Interviewer: What surface of the target does the binder cover?

Designer: It covers a patch of strands, loops and neighbouring helices on an SCO5918 family protein from Streptomycetaceae. The patch mixes nonpolar side chains, exposed backbone and charged groups.

Interviewer: The target sequence is: MRCVIAGVAFDLTKDGVVAAMKGVKAEPATGVYVIVGRGHYPVKQVGEVVTGQDRRDFTATEVARAMTRLGFTVRDAAAEAAARELTPLEAASAMLGTPMSA

The starting binder, an antibody Fv, is: VH: QVQLVQSGAEVKKPGASVKVSCKASGYTFTGGLMHWVRQAPGQGLEWMGYIILNNGITSYHQNFKDRVTMTRDTSISTAYMELSRLRSDDTAVYYCARGPRLRGGGNGLYIWGQGTTVTVSS VL: DIVMSQSPSSLSASVGDRVTITCKSSQSLYYEYRDKNLLAWYQQKPGKSPKLLIYWADSRASGVPDRFSGSGSGTDFTLTISSLQPEDFATYYCQQSSDPPTFGQGTKLEIK

Predicted starting complex, target first:
């Protein structure tokens, strides 16, 4: 797949991205991230590792769009944290002992 | 100071292969792309492809895709371009080139090797 | 591939002249994420490697004199040398980096 990141044309494949991220330790994902194998990588980290460009030279949006087009799952950790915010009643119920799984 | 130093001139026969090296000196081989560009005598510049230096991923122009291989050895800060099944119209100067890591900068090719002349003659 | 057409192919001028070179692309070079155009200009002297002058159509590379300027957008671009110096006689290339990079055919600038 052809895309432009940091003003440079790249020819990327899903398998190429997986290979490039192999052995890479994920940075903390506090914003938009990409699921690559078992790793949850900030989209800026993926862009830097895969393209070799400085992360300040590209946007999270252009990398997220490229990863989505390649078939990766892209999510937003901040939006997920906001969605997981419990109501006071839900929080109180969890504190009072929801049974352990079985 | 970053420099790209290429291997010396080569004379080849049609059907042979050539492998040109490009060694980075100064402080930064890792990060960014290495591009390869050639120029036939009296002609313009022709982009051949790139290699991403930290992971080895390549992209080749369709005119060279079946004959070119670009590699790098990060341990000696060196990139390579190999062109096989040479023809007389492959006679050219071959350049390696890369862009700088500049905040907010574009991806112009700021650093060029000195060029390697490859002559293909029967 | 995106075709890059330069004009003129050669040009004679005198020291002190204002010179313009044009470059037209077959497709828009607009890059929305930076609000920039993916066009570069290079200078090449005989027997030497190309030297980057302008990137993003209008930004001077480090160490390039301010008499060199780039302008244009979309498909139409111009390199201007405001007061030609003896060291500016060279061949000039435009280059797009939007889809496999392609160069214009060059403009040779000669002393009159």
């Amino acid at each position: 797949m052809r895309c432009v990141i940091a003003g440079v044309a790249f020819d990327l494949t899903k398998d190429g991205v997986v290979a490039a991220m192999k052995g890479v330790k994920a940075e903390p994902a506090t914003g938009v991230y990409v699921i690559v194998g078992r790793g949850h990588y900030p989209v800026k980290q993926v862009g830097e590792v895969v393209t070799g460009q400085d992360r300040r030279d590209f946007t999270a949006t252009e990398v997220a769009r490229a990863m989505t087009r390649l078939g990766f799952t892209v999510r937003d950790a901040a939006a997920e944290a906001a969605a997981r915010e419990l109501t006071p009643l839900e929080a109180a119920s969890a504190m009072l002992g929801t049974p352990m799984s079985a | 100071q970053v420099q790209l130093v290429q291997s010396g001139a080569e004379v080849k026969k049609p059907g042979a292969s050539v492998k040109v090296s490009c060694k980075a000196s100064g402080y930064t081989f890792t990060g960014g792309l290495m591009h390869w560009v050639r120029q036939a005598p009296g002609q313009g510049l022709e982009w051949m492809g790139y290699i991403i230096l930290n992971n080895g991923i390549t992209s080749y122009h369709q005119n060279f895709k079946d004959r070119v291989t670009m590699t790098r050895d990060t341990s000696i800060s060196t990139a390579y371009m190999e062109l096989s099944r040479l023809r007389s119209d492959d006679t050219a100067v071959y350049y390696c080139a890369r862009g700088p890591r500049l905040r907010g900068g574009g991806n112009g090719l700021y650093i060029w090797g000195q060029g390697t002349t490859v002559t293909v003659s029967s | 591939d995106i075709v890059m057409s330069q004009s003129p192919s050669s040009l004679s001028a005198s020291v002190g002249d204002r010179v313009t070179i044009t470059c037209k692309s077959s497709q828009s070079l607009y890059y929305e994420y930076r609000d920039k155009n993916l066009l570069a200009w290079y200078q090449q002297k005989p027997g030497k490697s190309p030297k980057l002058l302008i990137y993003w159509a209008d930004s001077r590379a480090s160490g390039v004199p301010d008499r060199f300027s780039g302008s244009g957008s979309g498909t139409d671009f111009t390199l201007t040398i405001s007061s030609l110096q003896p060291e500016d006689f060279a061949t000039y290339y435009c280059q797009q980096s939007s889809d496999p990079p392609t160069f214009g055919q060059g403009t040779k600038l000669e002393i009159k």

How should we read the comparisons?

Designer: Every structure and outcome here is a computed prediction, unsupported by any experiment. HC and LC mark the binder's heavy and light chains, and numbering runs sequentially along each chain.

Interviewer: What happens with the substitution LC Tyr31Val?

Designer: The modelled interaction gets weaker. The tyrosine lies against target Gly7 and hydrogen-bonds to target Glu62 and the backbone of Ala6 and Gly7. Valine could not make those side-chain bonds, although the variant has no reliable pose to inspect. The start remains the running best.

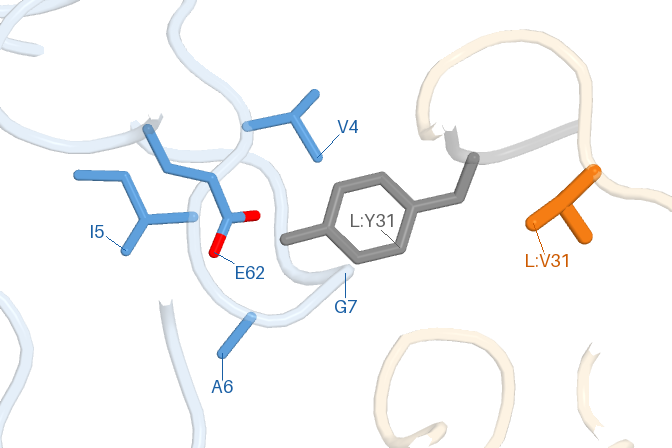
LC Tyr31Val is shown near target Ala6, Gly7 and Glu62, with the old side chain gray, the new one orange and target residues blue. These views use one predicted model apiece and draw its polar contacts as dashes; some don't hold up in repeat predictions, and the text doesn't count them.

Interviewer: And HC Tyr50Val?

Designer: It is inferior to the start by the score. The tyrosine rests on target Phe10, which the shorter valine may struggle to reach. That is an inference, since the binder's placement becomes uncertain.

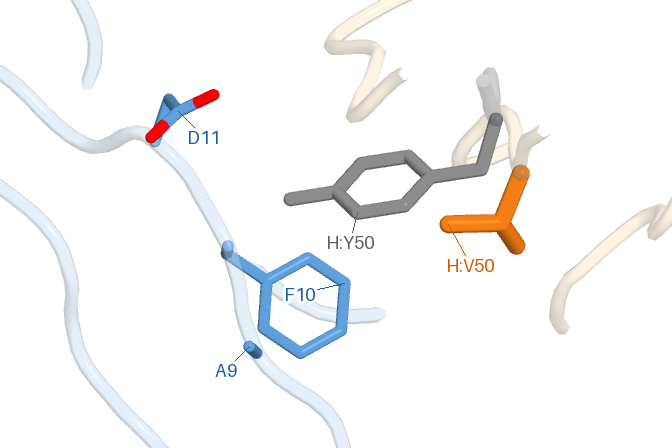
HC Tyr50Val is shown with target Ala9, Phe10 and Asp11.

Interviewer: How does LC Tyr33His fare?

Designer: It is superior by the score and becomes the running best. Tyrosine touches target Glu62 and hydrogen-bonds to Arg65. Histidine gives up that bond and sits against target Thr59 and Glu62, so a smaller polar ring may fit better beside this helix.

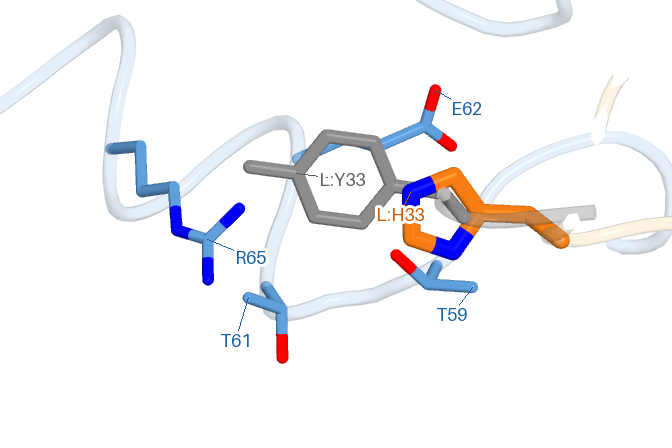
LC Tyr33His is shown with target Thr59, Glu62 and Arg65.

Interviewer: From there, what about HC Asn54Tyr/LC His33Tyr?

Designer: That variant is far less likely to bind, by the model, and yields no dependable pose. It undoes the favorable histidine substitution and removes an asparagine that hydrogen-bonds to the backbone of target Val49. The large drop suggests that both changes cost something, but the HC substitution is not seen alone.

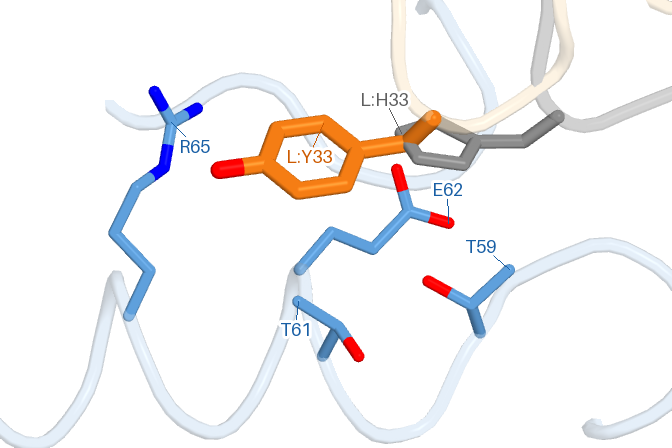
LC His33Tyr is shown with target Thr59, Glu62 and Arg65.

Interviewer: What does HC Ile52Trp/Asn55Trp do?

Designer: It makes the modelled interaction much weaker than in the running best. HC Ile52 nestles against target Phe10 and Thr51, while HC Asn55 touches target Ala20 and hydrogen-bonds to the backbone of Val49 and Val50. Two tryptophans may overcrowd this area, but the complex cannot be placed reliably, and neither can be blamed individually.

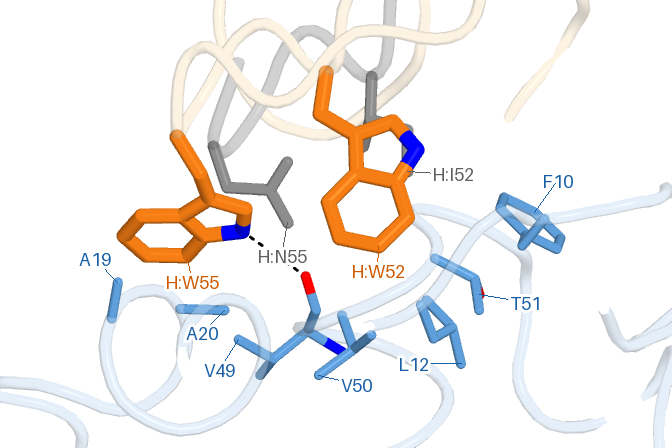
HC Ile52Trp/Asn55Trp is shown with target Phe10, Ala20, Val49, Val50 and Thr51.

Interviewer: And HC Asn55His/Leu102Arg?

Designer: By the model, this pair is more likely to bind, and both substitutions join the running best. HC His55 keeps the asparagine's backbone bonds and its contact with target Ala20, and adds packing against Val50. HC Arg102 just grazes target Asp57, whereas the leucine has no consistent partner.

Elsewhere, HC Tyr50 shifts its backbone bond from target Ala9 to Asp11, HC Ile57 meets target Gly16, and the HC Gly104 backbone bonds to target Asp57. HC Ser59 loses a bond to target Asp11, and LC Asp99 leaves target Ala9. The histidine's packing is a plausible contributor, but the credit belongs to the pair.

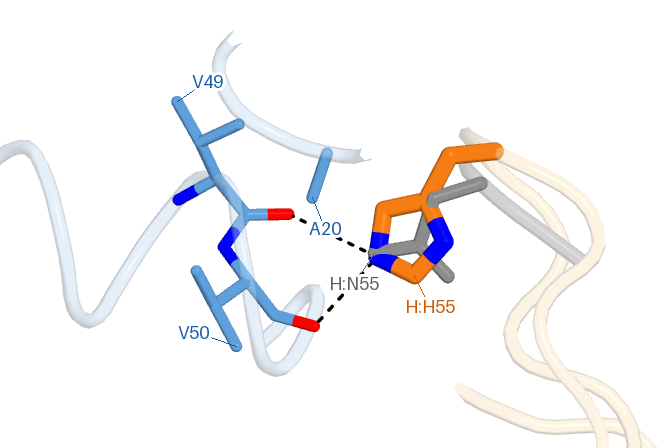
HC Asn55His is shown with target Ala20, Val49 and Val50.

Interviewer: What comes of HC Gly32His?

Designer: The variant is inferior by the score, so glycine stays. The glycine forms a backbone-to-backbone hydrogen bond with target Gly52, which histidine only brushes. A side chain may hinder that close approach. New contacts, including HC Arg103 against target Asp54, apparently do not compensate.

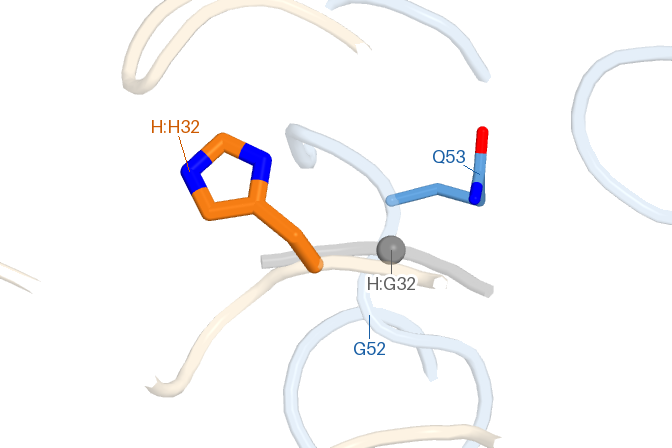
HC Gly32His is shown with target Gly52 and Gln53.

Interviewer: How about HC Leu33Ser?

Designer: The modelled interaction weakens sharply. Leucine presses against target Phe10, while serine makes no lasting contact. HC Ile57 also loses target Gly16, and HC Gly104 loses its bond to target Asp57. Nonpolar packing around the phenylalanine may therefore help to seat the other loops too.

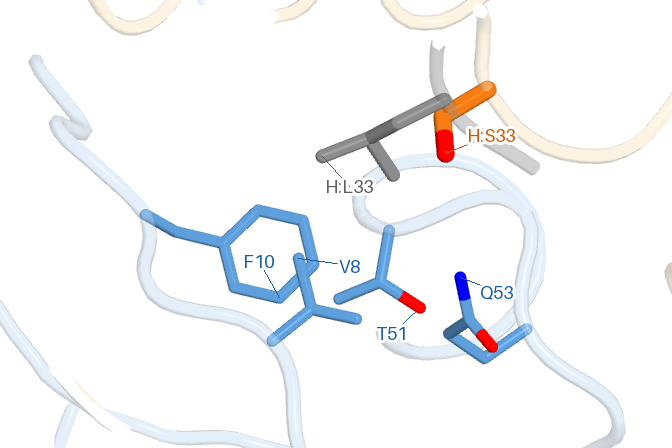
HC Leu33Ser is shown with target Val8, Phe10, Thr51 and Gln53.

Interviewer: And HC Ile57Tyr?

Designer: It is less likely to bind than the running best, by the model. Isoleucine lies against target Gly16 and Ala20. Tyrosine keeps the first contact and adds a hydrogen bond to the target Asp11 backbone, but loses Ala20, while LC Arg34 loses a bond to the target Asp57 backbone. A new hydrogen bond need not repay what is disturbed around it.

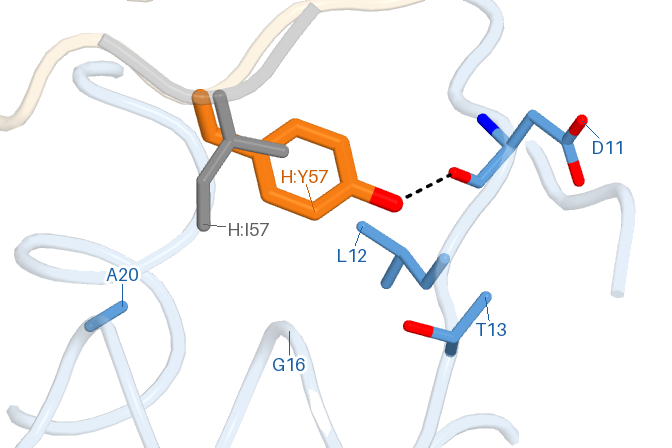
HC Ile57Tyr is shown with target Asp11, Gly16 and Ala20.

Interviewer: Where does LC Tyr31Ser land?

Designer: It is far inferior by the score. In the running best, this tyrosine contacts target Val4, Ala6, Gly7 and Glu62, with hydrogen bonds to Glu62 and the loop backbone. Serine holds none of these, probably because its hydroxyl sits on too short a side chain. Even HC Leu33 loses its contact with target Phe10.

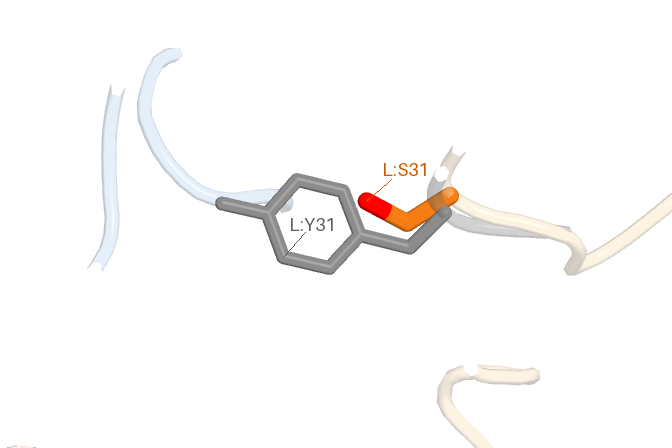
LC Tyr31Ser is shown with the old binder laid onto the new pose and no target residue close enough to draw.

Interviewer: What about LC Tyr31Phe?

Designer: The modelled interaction is weaker than with tyrosine. Phenylalanine keeps the ring and the contact with target Val4, but the hydrogen bonds and remaining packing disappear. Since only the hydroxyl is removed, that group seems to secure the ring against the target.

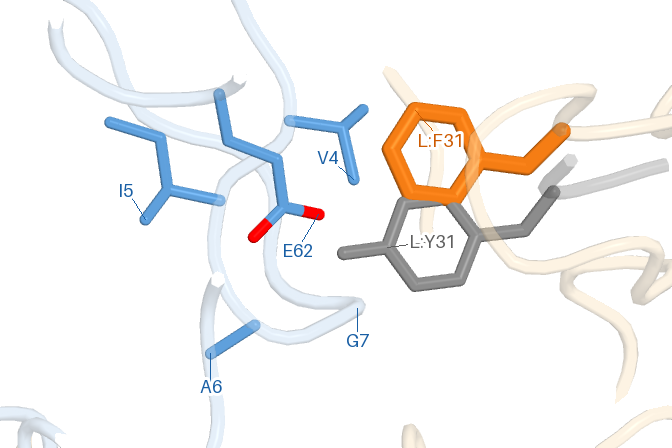
LC Tyr31Phe is shown with target Val4, Ala6, Gly7 and Glu62.

Interviewer: How does HC Gly32Glu/Arg103Glu compare?

Designer: By the score, it is inferior to the running best. The glycine's backbone bond to target Gly52 goes, as does the arginine's fleeting contact with target Asp57, and neither glutamate finds a stable partner. This fits a preference for glycine at HC position 32, though the two effects cannot be separated.

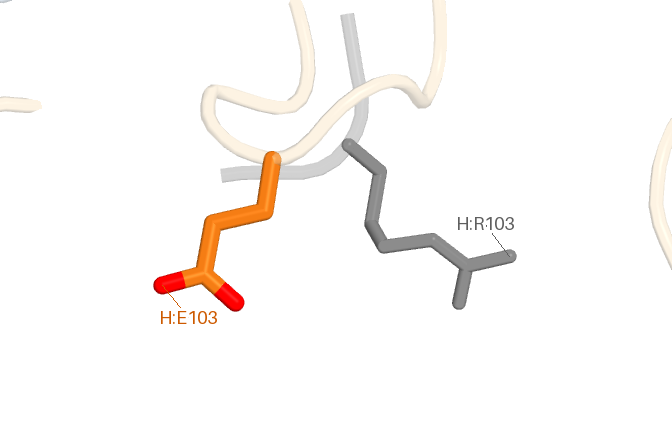
HC Arg103Glu is shown with the old binder laid onto the new pose and no target residue near enough to draw.

Interviewer: And LC Tyr31Arg?

Designer: Binding becomes far less likely, by the model, and no trustworthy pose emerges. Arginine might seem a partner for target Glu62, but it presumably cannot reproduce tyrosine's combination of flat packing and well-placed hydrogen bonds. Tyrosine stays, ahead of valine, serine, phenylalanine and arginine.

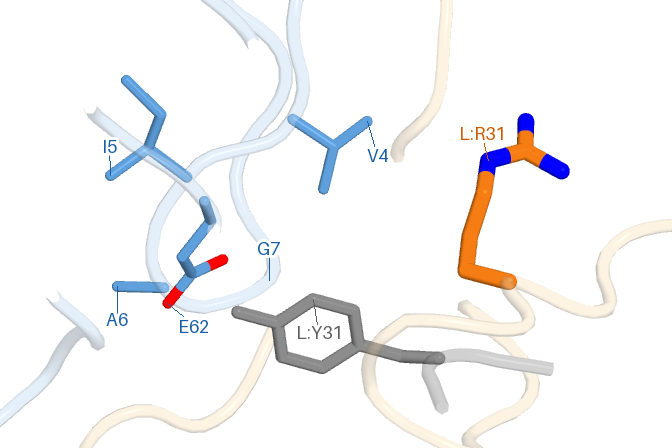
LC Tyr31Arg is shown with target Val4, Ala6, Gly7 and Glu62.

Interviewer: What happens with LC Pro100His?

Designer: The modelled interaction gets stronger, making this the running best. Both proline and histidine lean against target Arg2. The only new contact brings HC Arg102 near target Arg56, a normally unfavorable pairing of like charges, so the contacts do not explain the gain.

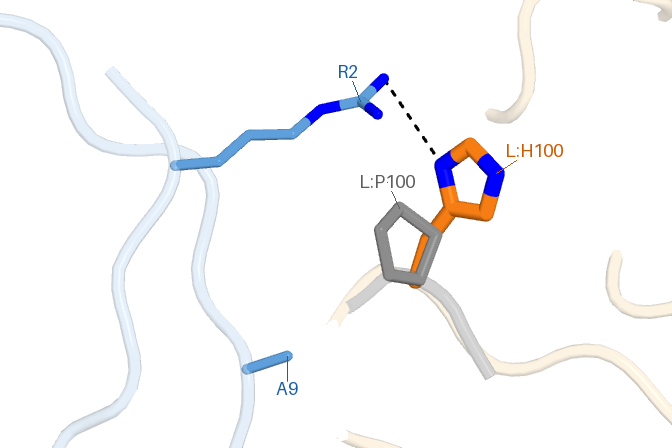
LC Pro100His is shown with target Arg2 and Ala9.

Interviewer: And HC Ser59Ile?

Designer: That variant is inferior by the score, so serine stays. Serine only skims target Asp11, whereas isoleucine packs against it. Meanwhile, HC Tyr50 switches its backbone bond from target Asp11 to Ala9, and HC Ile52 loses target Thr51. Nonpolar bulk beside an aspartate may be a poor match that also displaces its neighbours.

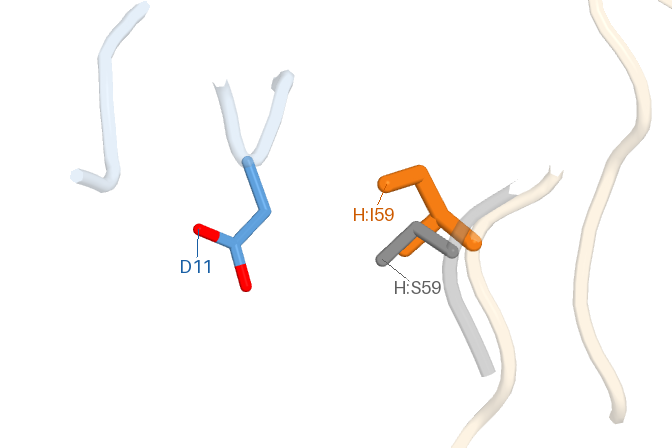
HC Ser59Ile is shown with target Asp11.

Interviewer: Which design is best overall?

Designer: The one carrying HC Asn55His/Leu102Arg and LC Tyr33His/Pro100His. It is far superior to the start by the score, and its interface is predicted with confidence.

Its sequence is: VH: QVQLVQSGAEVKKPGASVKVSCKASGYTFTGGLMHWVRQAPGQGLEWMGYIILNHGITSYHQNFKDRVTMTRDTSISTAYMELSRLRSDDTAVYYCARGPRRRGGGNGLYIWGQGTTVTVSS VL: DIVMSQSPSSLSASVGDRVTITCKSSQSLYYEHRDKNLLAWYQQKPGKSPKLLIYWADSRASGVPDRFSGSGSGTDFTLTISSLQPEDFATYYCQQSSDHPTFGQGTKLEIK

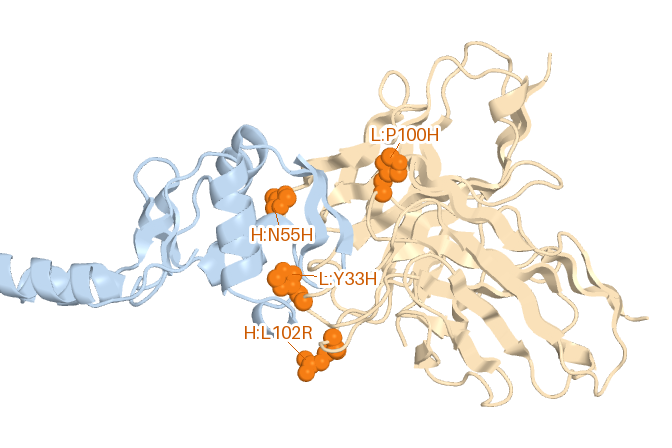
The whole final complex is shown with the target pale blue, the binder pale orange and the side chains that differ from the start as orange spheres.

Interviewer: So what does this target want from a binder?

Designer: The predictions favor nonpolar packing around target Phe10, supplied by HC Leu33, Tyr50 and Ile52, with HC Ile57 against target Gly16 and Ala20. They also favor hydrogen bonds to exposed target backbone: HC Gly32 to Gly52, HC Asn54 to Val49, and HC His55 to Val49 and Val50.

LC Tyr31 appears to need both its ring and its hydroxyl to bridge target Gly7 and Glu62. Histidine is preferred over the starting residues at LC positions 33 and 100. Salt bridges join LC Arg34 to target Asp57 and LC Asp99 to target Arg2, though no variant tests them.

The predictions argue against replacing LC Tyr31, shrinking HC Leu33 or Tyr50, adding a side chain at HC Gly32, or adding bulk at HC Ile57 or Ser59. Large aromatics at HC positions 52, 54 and 55 also look unfavorable, although that evidence comes only from paired substitutions.